Client: The target is a bacterial thioredoxin: MAGIQDVSSQAFDAVIRDSQVPVLVDFWADWCAPCKAMEPMLEEMNQLLGGRVRFVKVNVDEARQIAIRYQIQSVPTLLVFQAGRPVDTITGVPPRFTLRDRIEKHVL

The starting nanobody, numbered sequentially, is: QVQLQESGGGLVQAGGSLRLSCAASGNTSRIIDTGWYRQAPGKERELVAGIAVAGNTGYADSVKGRFTISRDNAKNTVYLQMNSLKPEDTAVYYCAVLRYPSPDSPGIEEYWGQGTQVTVSS

Structure prediction before any mutation:
Amino acid sequence: MAGIQDVSSQAFDAVIRDSQVPVLVDFWADWCAPCKAMEPMLEEMNQLLGGRVRFVKVNVDEARQIAIRYQIQSVPTLLVFQAGRPVDTITGVPPRFTLRDRIEKHVL
Amino acid sequence: QVQLQESGGGLVQAGGSLRLSCAASGNTSRIIDTGWYRQAPGKERELVAGIAVAGNTGYADSVKGRFTISRDNAKNTVYLQMNSLKPEDTAVYYCAVLRYPSPDSPGIEEYWGQGTQVTVSS
Repeated sequence: MAGIQDVSSQAFDAVIRDSQVPVLVDFWADWCAPCKAMEPMLEEMNQLLGGRVRFVKVNVDEARQIAIRYQIQSVPTLLVFQAGRPVDTITGVPPRFTLRDRIEKHVL
Repeated sequence: QVQLQESGGGLVQAGGSLRLSCAASGNTSRIIDTGWYRQAPGKERELVAGIAVAGNTGYADSVKGRFTISRDNAKNTVYLQMNSLKPEDTAVYYCAVLRYPSPDSPGIEEYWGQGTQVTVSS
């Protein structure tokens, strides 16, 4: 495991609900080359912010009901959850400075 | 070591345009991301725009539609085209880069320029 946990549809609600810190969820798919290209950037952010933000990923083909519930219309999509609720959405692959800025706005 | 030199700042009337340049020199291999930040007096430094080596860009909401970031790889230079300038855009503008130092080195290095003043008069 590269430090970003793939979360099943069965585990998703508990991960979001029980986290003491914001949760960044990477919605991805096996067929999505940009999703795979973004993985090193997310791992870097995880190492820099791991104690203050929890990073997980969700395969949209394996957890379709989660993707439908949060209206995931394209991959990659990053959702930031705080206190069990989505607080930010980032679609596509952002530059590293942009991603860091968006995540840090939710970290206290 | 990477050195960054900003240029293109100055005084401009509201509604005007400026183009900032960030020229990188030194060990510029493995630069993976370039950003423009600004800091107005009494305020925290804030991100304005970013461009990744792959060409994807991102913008702060306050500048979307007015500012465009671009890169000329042959010159190792990143530009910020600033149109429809407002007095609220008055700040020192800094460029920054992220760099992987080598395959064997831990972490990402972050380098900053010294800044260029942009003043927008009403």

Consultant: All structures and binding outcomes here are computed predictions, not measurements.

Client: Classify the p.Thr57Leu variant as affinity-enhancing, affinity-reducing, or neutral toward the target.

Consultant: Predicted to be strongly affinity-reducing. Binder Thr57, in CDR2, only grazes target Pro95, yet with leucine the complex cannot be modelled reliably. So faint a contact does not explain the loss, and the starting design remains the parent.

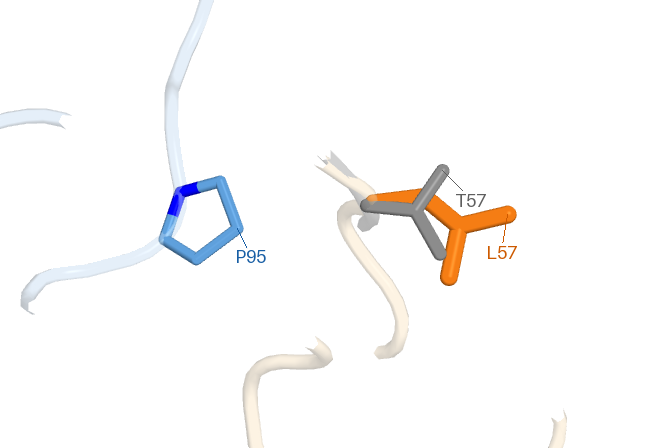
p.Thr57Leu overlaid on the parent's pose near target Pro95, with the old side chain gray, the new one orange and target residues blue. Each close-up shows one of several predicted models, with close polar atoms joined by dashes; some don't hold up in repeat predictions, and the text doesn't count them.

Client: Is p.Gly50Asn likely to be harmful to binding?

Consultant: Yes, likely very harmful. Gly50 in CDR2 lightly touches the target's Pro95 and Thr98, and asparagine leaves the binding orientation uncertain. Glycine has no side chain, so there may be little room for one here.

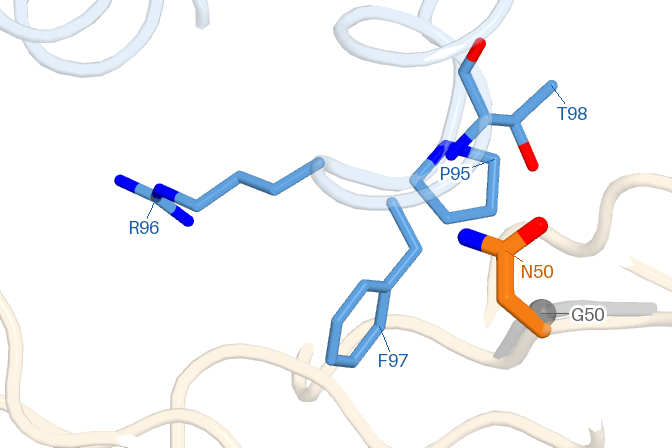
p.Gly50Asn overlaid on the parent's pose, with target Pro95, Arg96, Phe97 and Thr98.

Client: How does p.Gly35Leu look for binding?

Consultant: Poor; predicted binding deteriorates sharply. Gly35 in CDR1 just brushes target Phe97. Leucine often packs well against aromatic rings, but here no dependable complex emerges. It may fill space the ring needs.

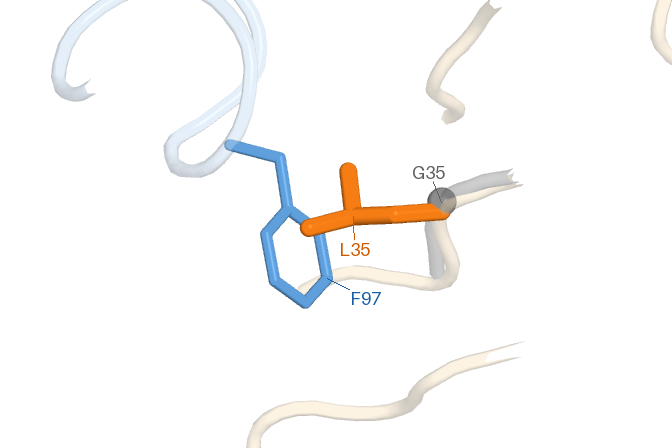
p.Gly35Leu overlaid on the parent's pose, with target Phe97.

Client: Does the p.Ala52Val variant lose affinity for the target?

Consultant: Yes, much of the predicted affinity is lost. Ala52 in CDR2 rests against target Pro95, whereas the valine variant finds no clear placement. Valine branches right next to the backbone, a shape that may fit badly against the proline.

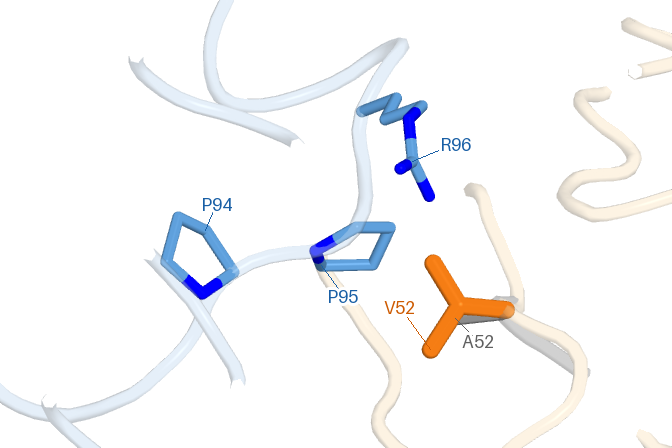
p.Ala52Val overlaid on the parent's pose, with target Pro94, Pro95 and Arg96.

Client: How would you classify p.Ile32Leu + p.Asp33Glu?

Consultant: Strongly affinity-reducing, by prediction. In CDR1, Ile32 leans on target Arg96. Asp33 lies against target Pro95, Arg96 and Phe97 and hydrogen-bonds to the backbone of the last two. The variant has no trustworthy pose. Glutamate's extra carbon could misplace those bonds, but either change might be responsible.

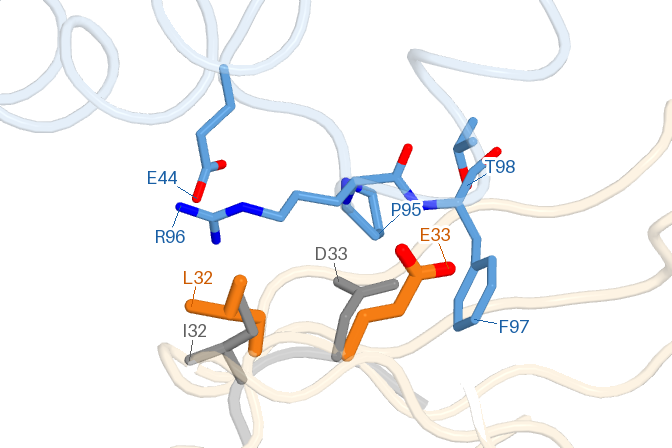
p.Ile32Leu + p.Asp33Glu overlaid on the parent's pose, with target Glu44, Pro95, Arg96, Phe97 and Thr98.

Client: Is p.Asn56Gly + p.Glu109Leu likely to harm binding?

Consultant: Yes, likely severely. Asn56 in CDR2 hydrogen-bonds to the backbone of target Val93, while Glu109 in CDR3 has no consistent contact. With both replaced, the docking becomes uncertain. Glycine removes the bonding amide, though the effects of the two changes cannot be separated.

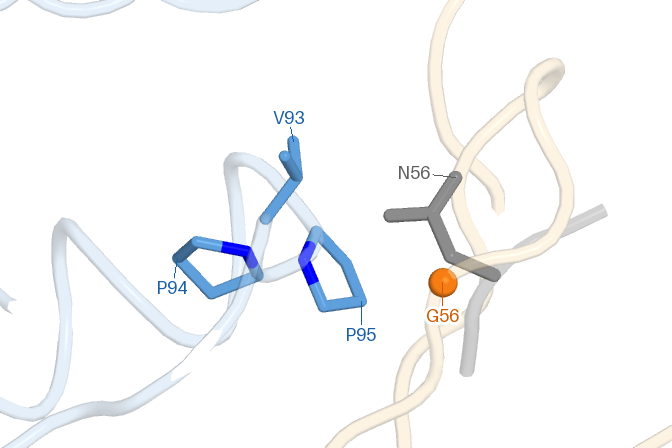
p.Asn56Gly, with target Val93, Pro94 and Pro95.

Client: How does p.Asp33Tyr + p.Gly50Ser look?

Consultant: Poor; modelled binding falls steeply, and no reliable pose remains. Tyrosine puts a large ring where Asp33 bonds to the backbone of target Arg96 and Phe97, and serine adds a side chain near target Pro95 and Thr98. Either could crowd the interface.

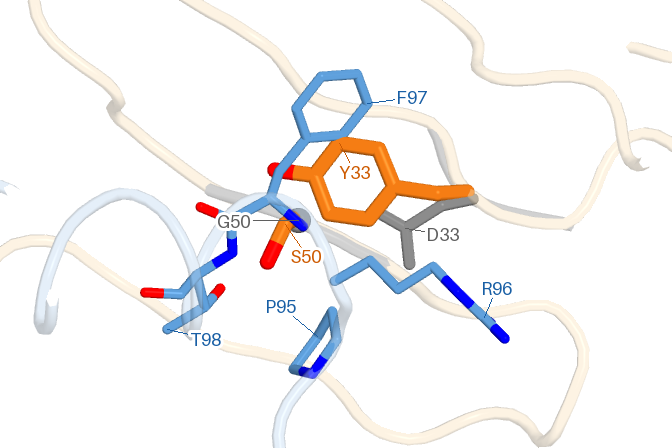
p.Asp33Tyr + p.Gly50Ser overlaid on the parent's pose, with target Pro95, Arg96, Phe97 and Thr98.

Client: Does p.Glu110Arg lose affinity?

Consultant: Yes, a large loss is predicted. Glu110 in CDR3 forms a salt bridge with target Arg100, and the variant has no convincing pose. Reversing the charge presumably turns that attraction into repulsion.

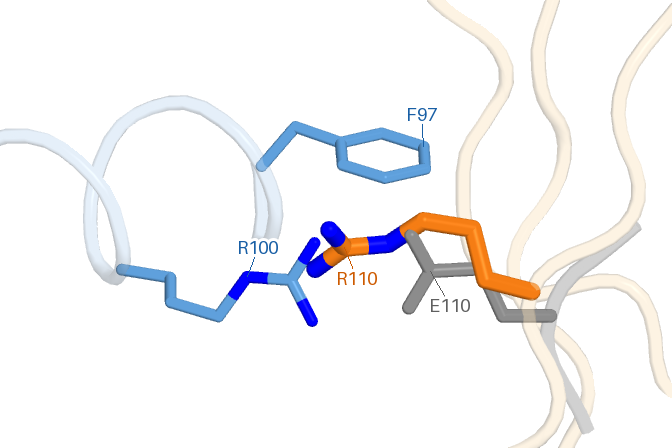
p.Glu110Arg overlaid on the parent's pose, with target Phe97 and Arg100.

Client: Which class does p.Ala52Asp fall into?

Consultant: Affinity-enhancing in the prediction, so it becomes the parent. Aspartate sits against target Pro95 as alanine does, while binder Asn56 loses its hydrogen bond to target Val93. These contacts do not explain the gain. They do suggest that valine's trouble here is shape or chemistry rather than size alone.

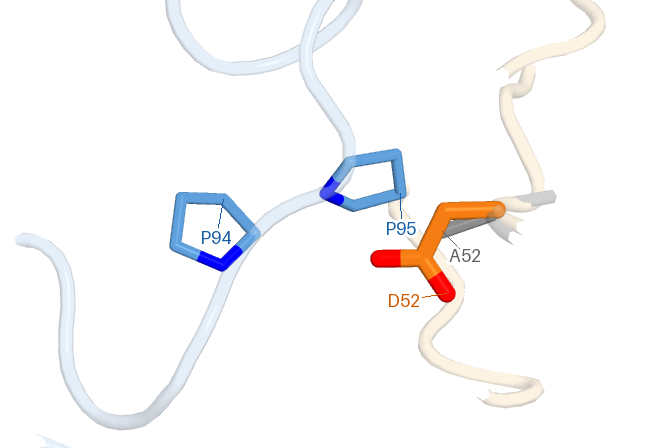
p.Ala52Asp, with target Pro94 and Pro95.

Client: On that parent, is p.Glu110Asp likely to be harmful?

Consultant: Yes, likely very harmful, with no dependable complex. Aspartate keeps the negative charge but is one carbon shorter. The salt bridge to target Arg100 probably needs glutamate's reach as well as its charge.

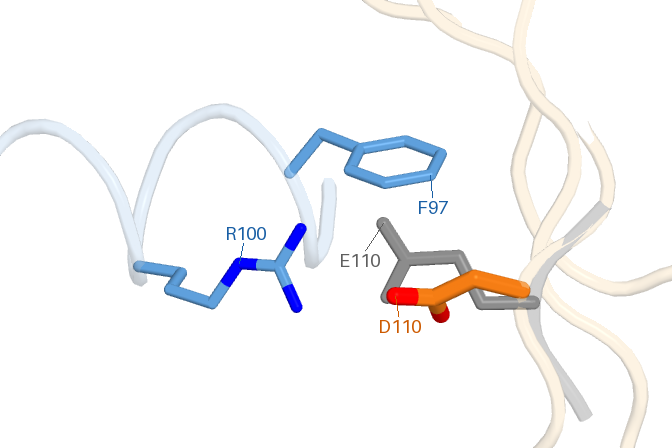
p.Glu110Asp overlaid on the parent's pose, with target Phe97 and Arg100.

Client: How does p.Glu110Val look for binding?

Consultant: Poor; predicted binding is far weaker and the placement uncertain. Short and nonpolar, valine cannot reproduce the salt bridge with target Arg100, which plausibly accounts for the drop.

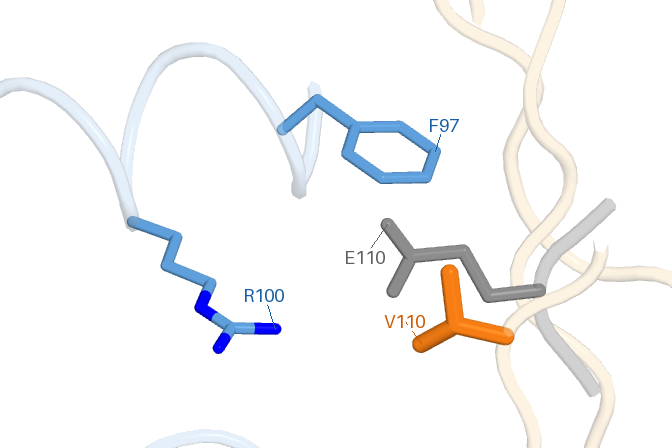
p.Glu110Val, with target Phe97 and Arg100.

Client: Does the p.Asn56Ile variant lose affinity?

Consultant: Yes, it is expected to lose a great deal. In this parent, Asn56 nestles against target Val93, whereas isoleucine only skims target Val93 and Pro95. Hydrophobic neighbors evidently do not guarantee a fit, and asparagine may simply suit this loop's shape better.

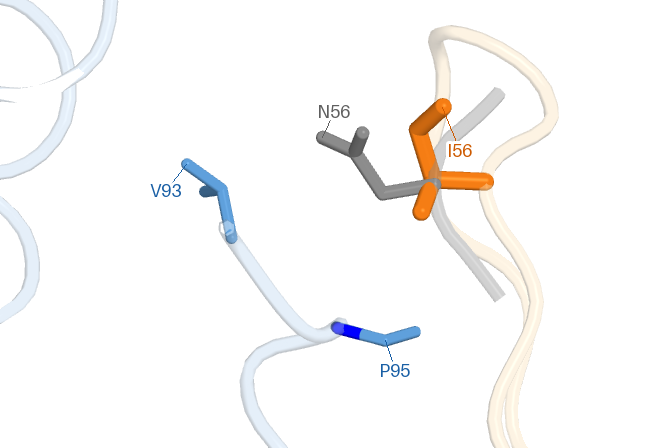
p.Asn56Ile, with target Val93 and Pro95.

Client: Classify p.Leu98Ala.

Consultant: Predicted to be neutral, so the parent stays. At this CDR3 position, alanine keeps leucine's contacts with target Arg96 and Phe97. Binder Glu110 gains a salt bridge to that arginine while binder Ile32 loses contact with it, and the two effects may cancel.

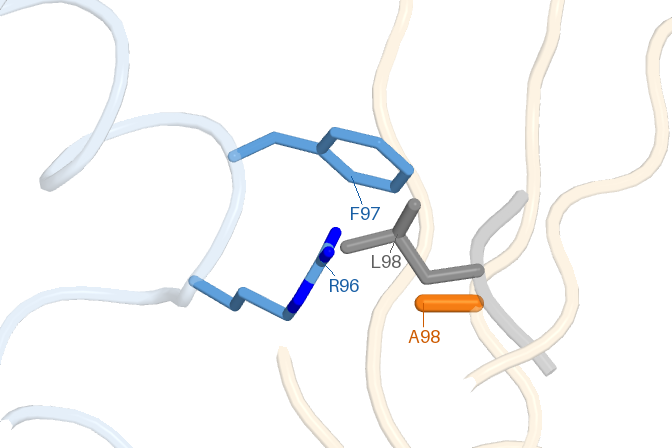
p.Leu98Ala, with target Arg96 and Phe97.

Client: Is p.Glu110Tyr likely to be harmful?

Consultant: Yes, likely very harmful; the pose is no longer credible. Tyrosine has length and a hydroxyl, but no negative charge for target Arg100. With the other replacements here, this suggests that both charge and reach matter.

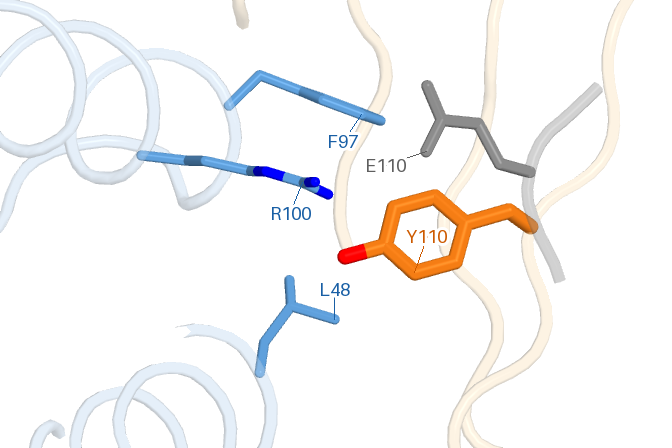
p.Glu110Tyr, with target Leu48, Phe97 and Arg100.

Client: How does p.Ile108Thr + p.Glu110Asp look?

Consultant: Poor; computed binding deteriorates greatly, with no clear docking. Ile108 in CDR3 touches target Glu44 in the starting design but has no stable contact in this parent. Shortening Glu110, the partner of target Arg100, is just as damaging alone, so this says little about threonine.

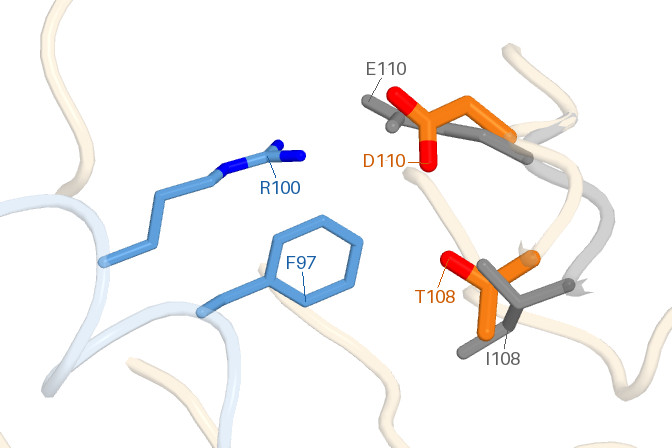
p.Ile108Thr + p.Glu110Asp overlaid on the parent's pose, with target Phe97 and Arg100.

Client: Does p.Gly107Leu + p.Ile108Thr lose affinity?

Consultant: No, it gains predicted affinity and becomes the parent. Two CDR3 positions without lasting contacts now engage a target helix. Leu107 lies along target Glu44 and Gln47. Thr108 rests against that glutamate and hydrogen-bonds to it through both backbone and side chain, the latter impossible for isoleucine.

Binder Tyr100 also gains a hydrogen bond to target Arg96, and binder Glu110 now contacts target Phe97. The loop seems better anchored, though the credit belongs to the pair.

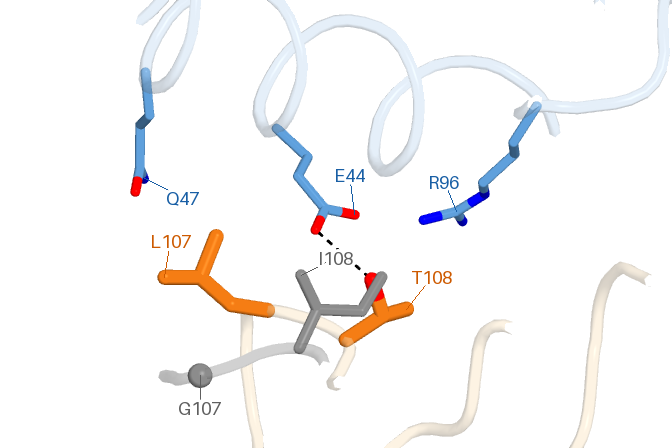
p.Gly107Leu + p.Ile108Thr, with target Glu44, Gln47 and Arg96.

Client: How would you classify p.Tyr100Leu on this parent?

Consultant: Affinity-reducing, as modelled. Binder Tyr100 in CDR3 hydrogen-bonds to target Arg96, while leucine makes no regular contact. Binder Leu107 and Thr108 also lose their packing against target Glu44, along with the threonine's backbone bond. The tyrosine may help hold the loop in position.

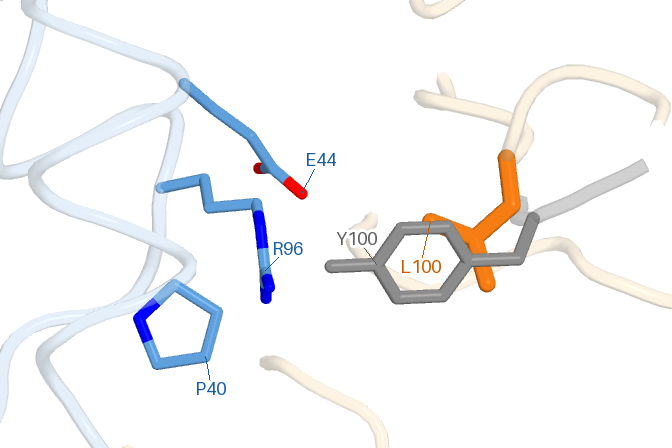
p.Tyr100Leu, with target Pro40, Glu44 and Arg96.

Client: Is p.Leu98Ala likely to be harmful on the current parent?

Consultant: No, likely beneficial, and it is carried forward. Alanine again keeps contact with target Arg96 and Phe97. That arginine trades partners, losing binder Ile32 and Tyr100 but gaining a hydrogen bond from Thr108 and a salt bridge from Glu110. Binder Leu107 also reaches target Leu48.

The smaller side chain may let the remodelled loop settle closer, which would explain why the same change is neutral on the earlier parent. It also suggests that the tyrosine's hydrogen bond is itself dispensable.

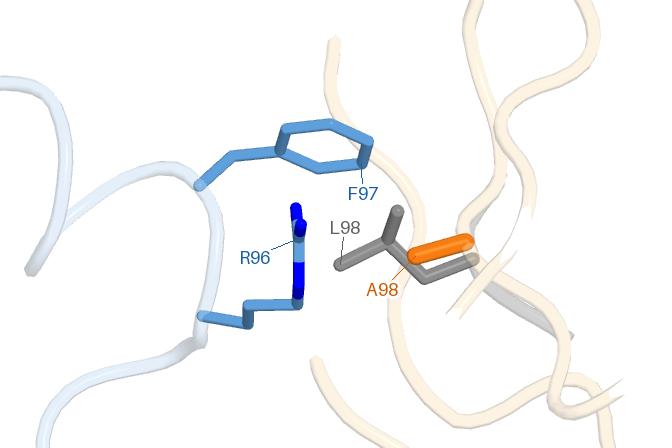
p.Leu98Ala, with target Arg96 and Phe97.

Client: How does p.Val97Met look for binding?

Consultant: Poor; predicted binding drops sharply. At binder position 97 in CDR3, valine and methionine both only graze target Phe97. The difference appears elsewhere, as binder Leu107 lets go of target Glu44, Gln47 and Leu48. Valine probably supports the loop's shape in a way that long, flexible methionine does not.

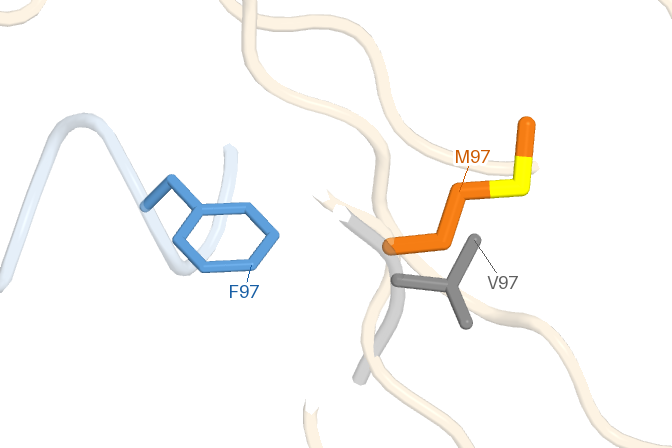
p.Val97Met, with target Phe97.

Client: Which design is best overall?

Consultant: The one carrying p.Ala52Asp + p.Leu98Ala + p.Gly107Leu + p.Ile108Thr. It is predicted to bind far better than the starting design, with a confidently modelled interface.

Its sequence is: QVQLQESGGGLVQAGGSLRLSCAASGNTSRIIDTGWYRQAPGKERELVAGIDVAGNTGYADSVKGRFTISRDNAKNTVYLQMNSLKPEDTAVYYCAVARYPSPDSPLTEEYWGQGTQVTVSS

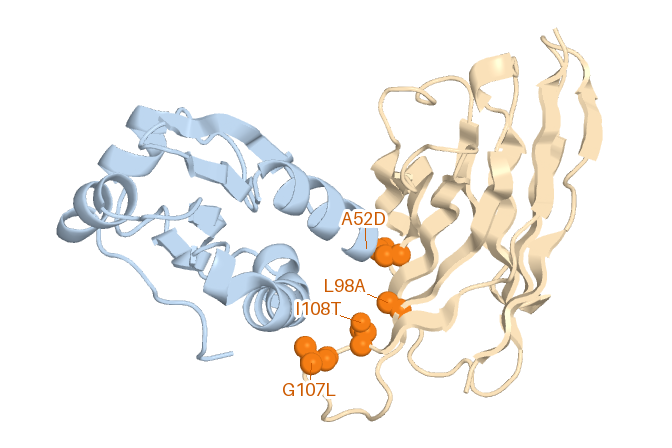
The whole final complex, with the target pale blue, the binder pale orange and side chains that differ from the start as orange spheres.

Client: What does this target want from a binder?

Consultant: The predictions favor a close fit around target Pro95, Arg96 and Phe97. Binder Asp33 supplies a short acidic side chain that bonds to the target backbone. Binder Tyr37, Leu47, Ala96 and Ala98 offer aromatic and nonpolar surfaces to the phenylalanine, while binder Asp52 and Asn56 place compact polar side chains against the proline.

They also favor glutamate at binder position 110, long enough to pair with target Arg96 and Arg100. Against the target's Glu44, Gln47 and Leu48, they favor hydrophobic Leu107 together with hydrogen-bonding Thr108, apparently supported by binder Val97 and Tyr100.

On the binder, they argue against bulk at Gly35 and Gly50, valine at 52, isoleucine at 56, leucine at 57 or 100, methionine at 97, and shortening, neutralizing or reversing the charged side chain at 110.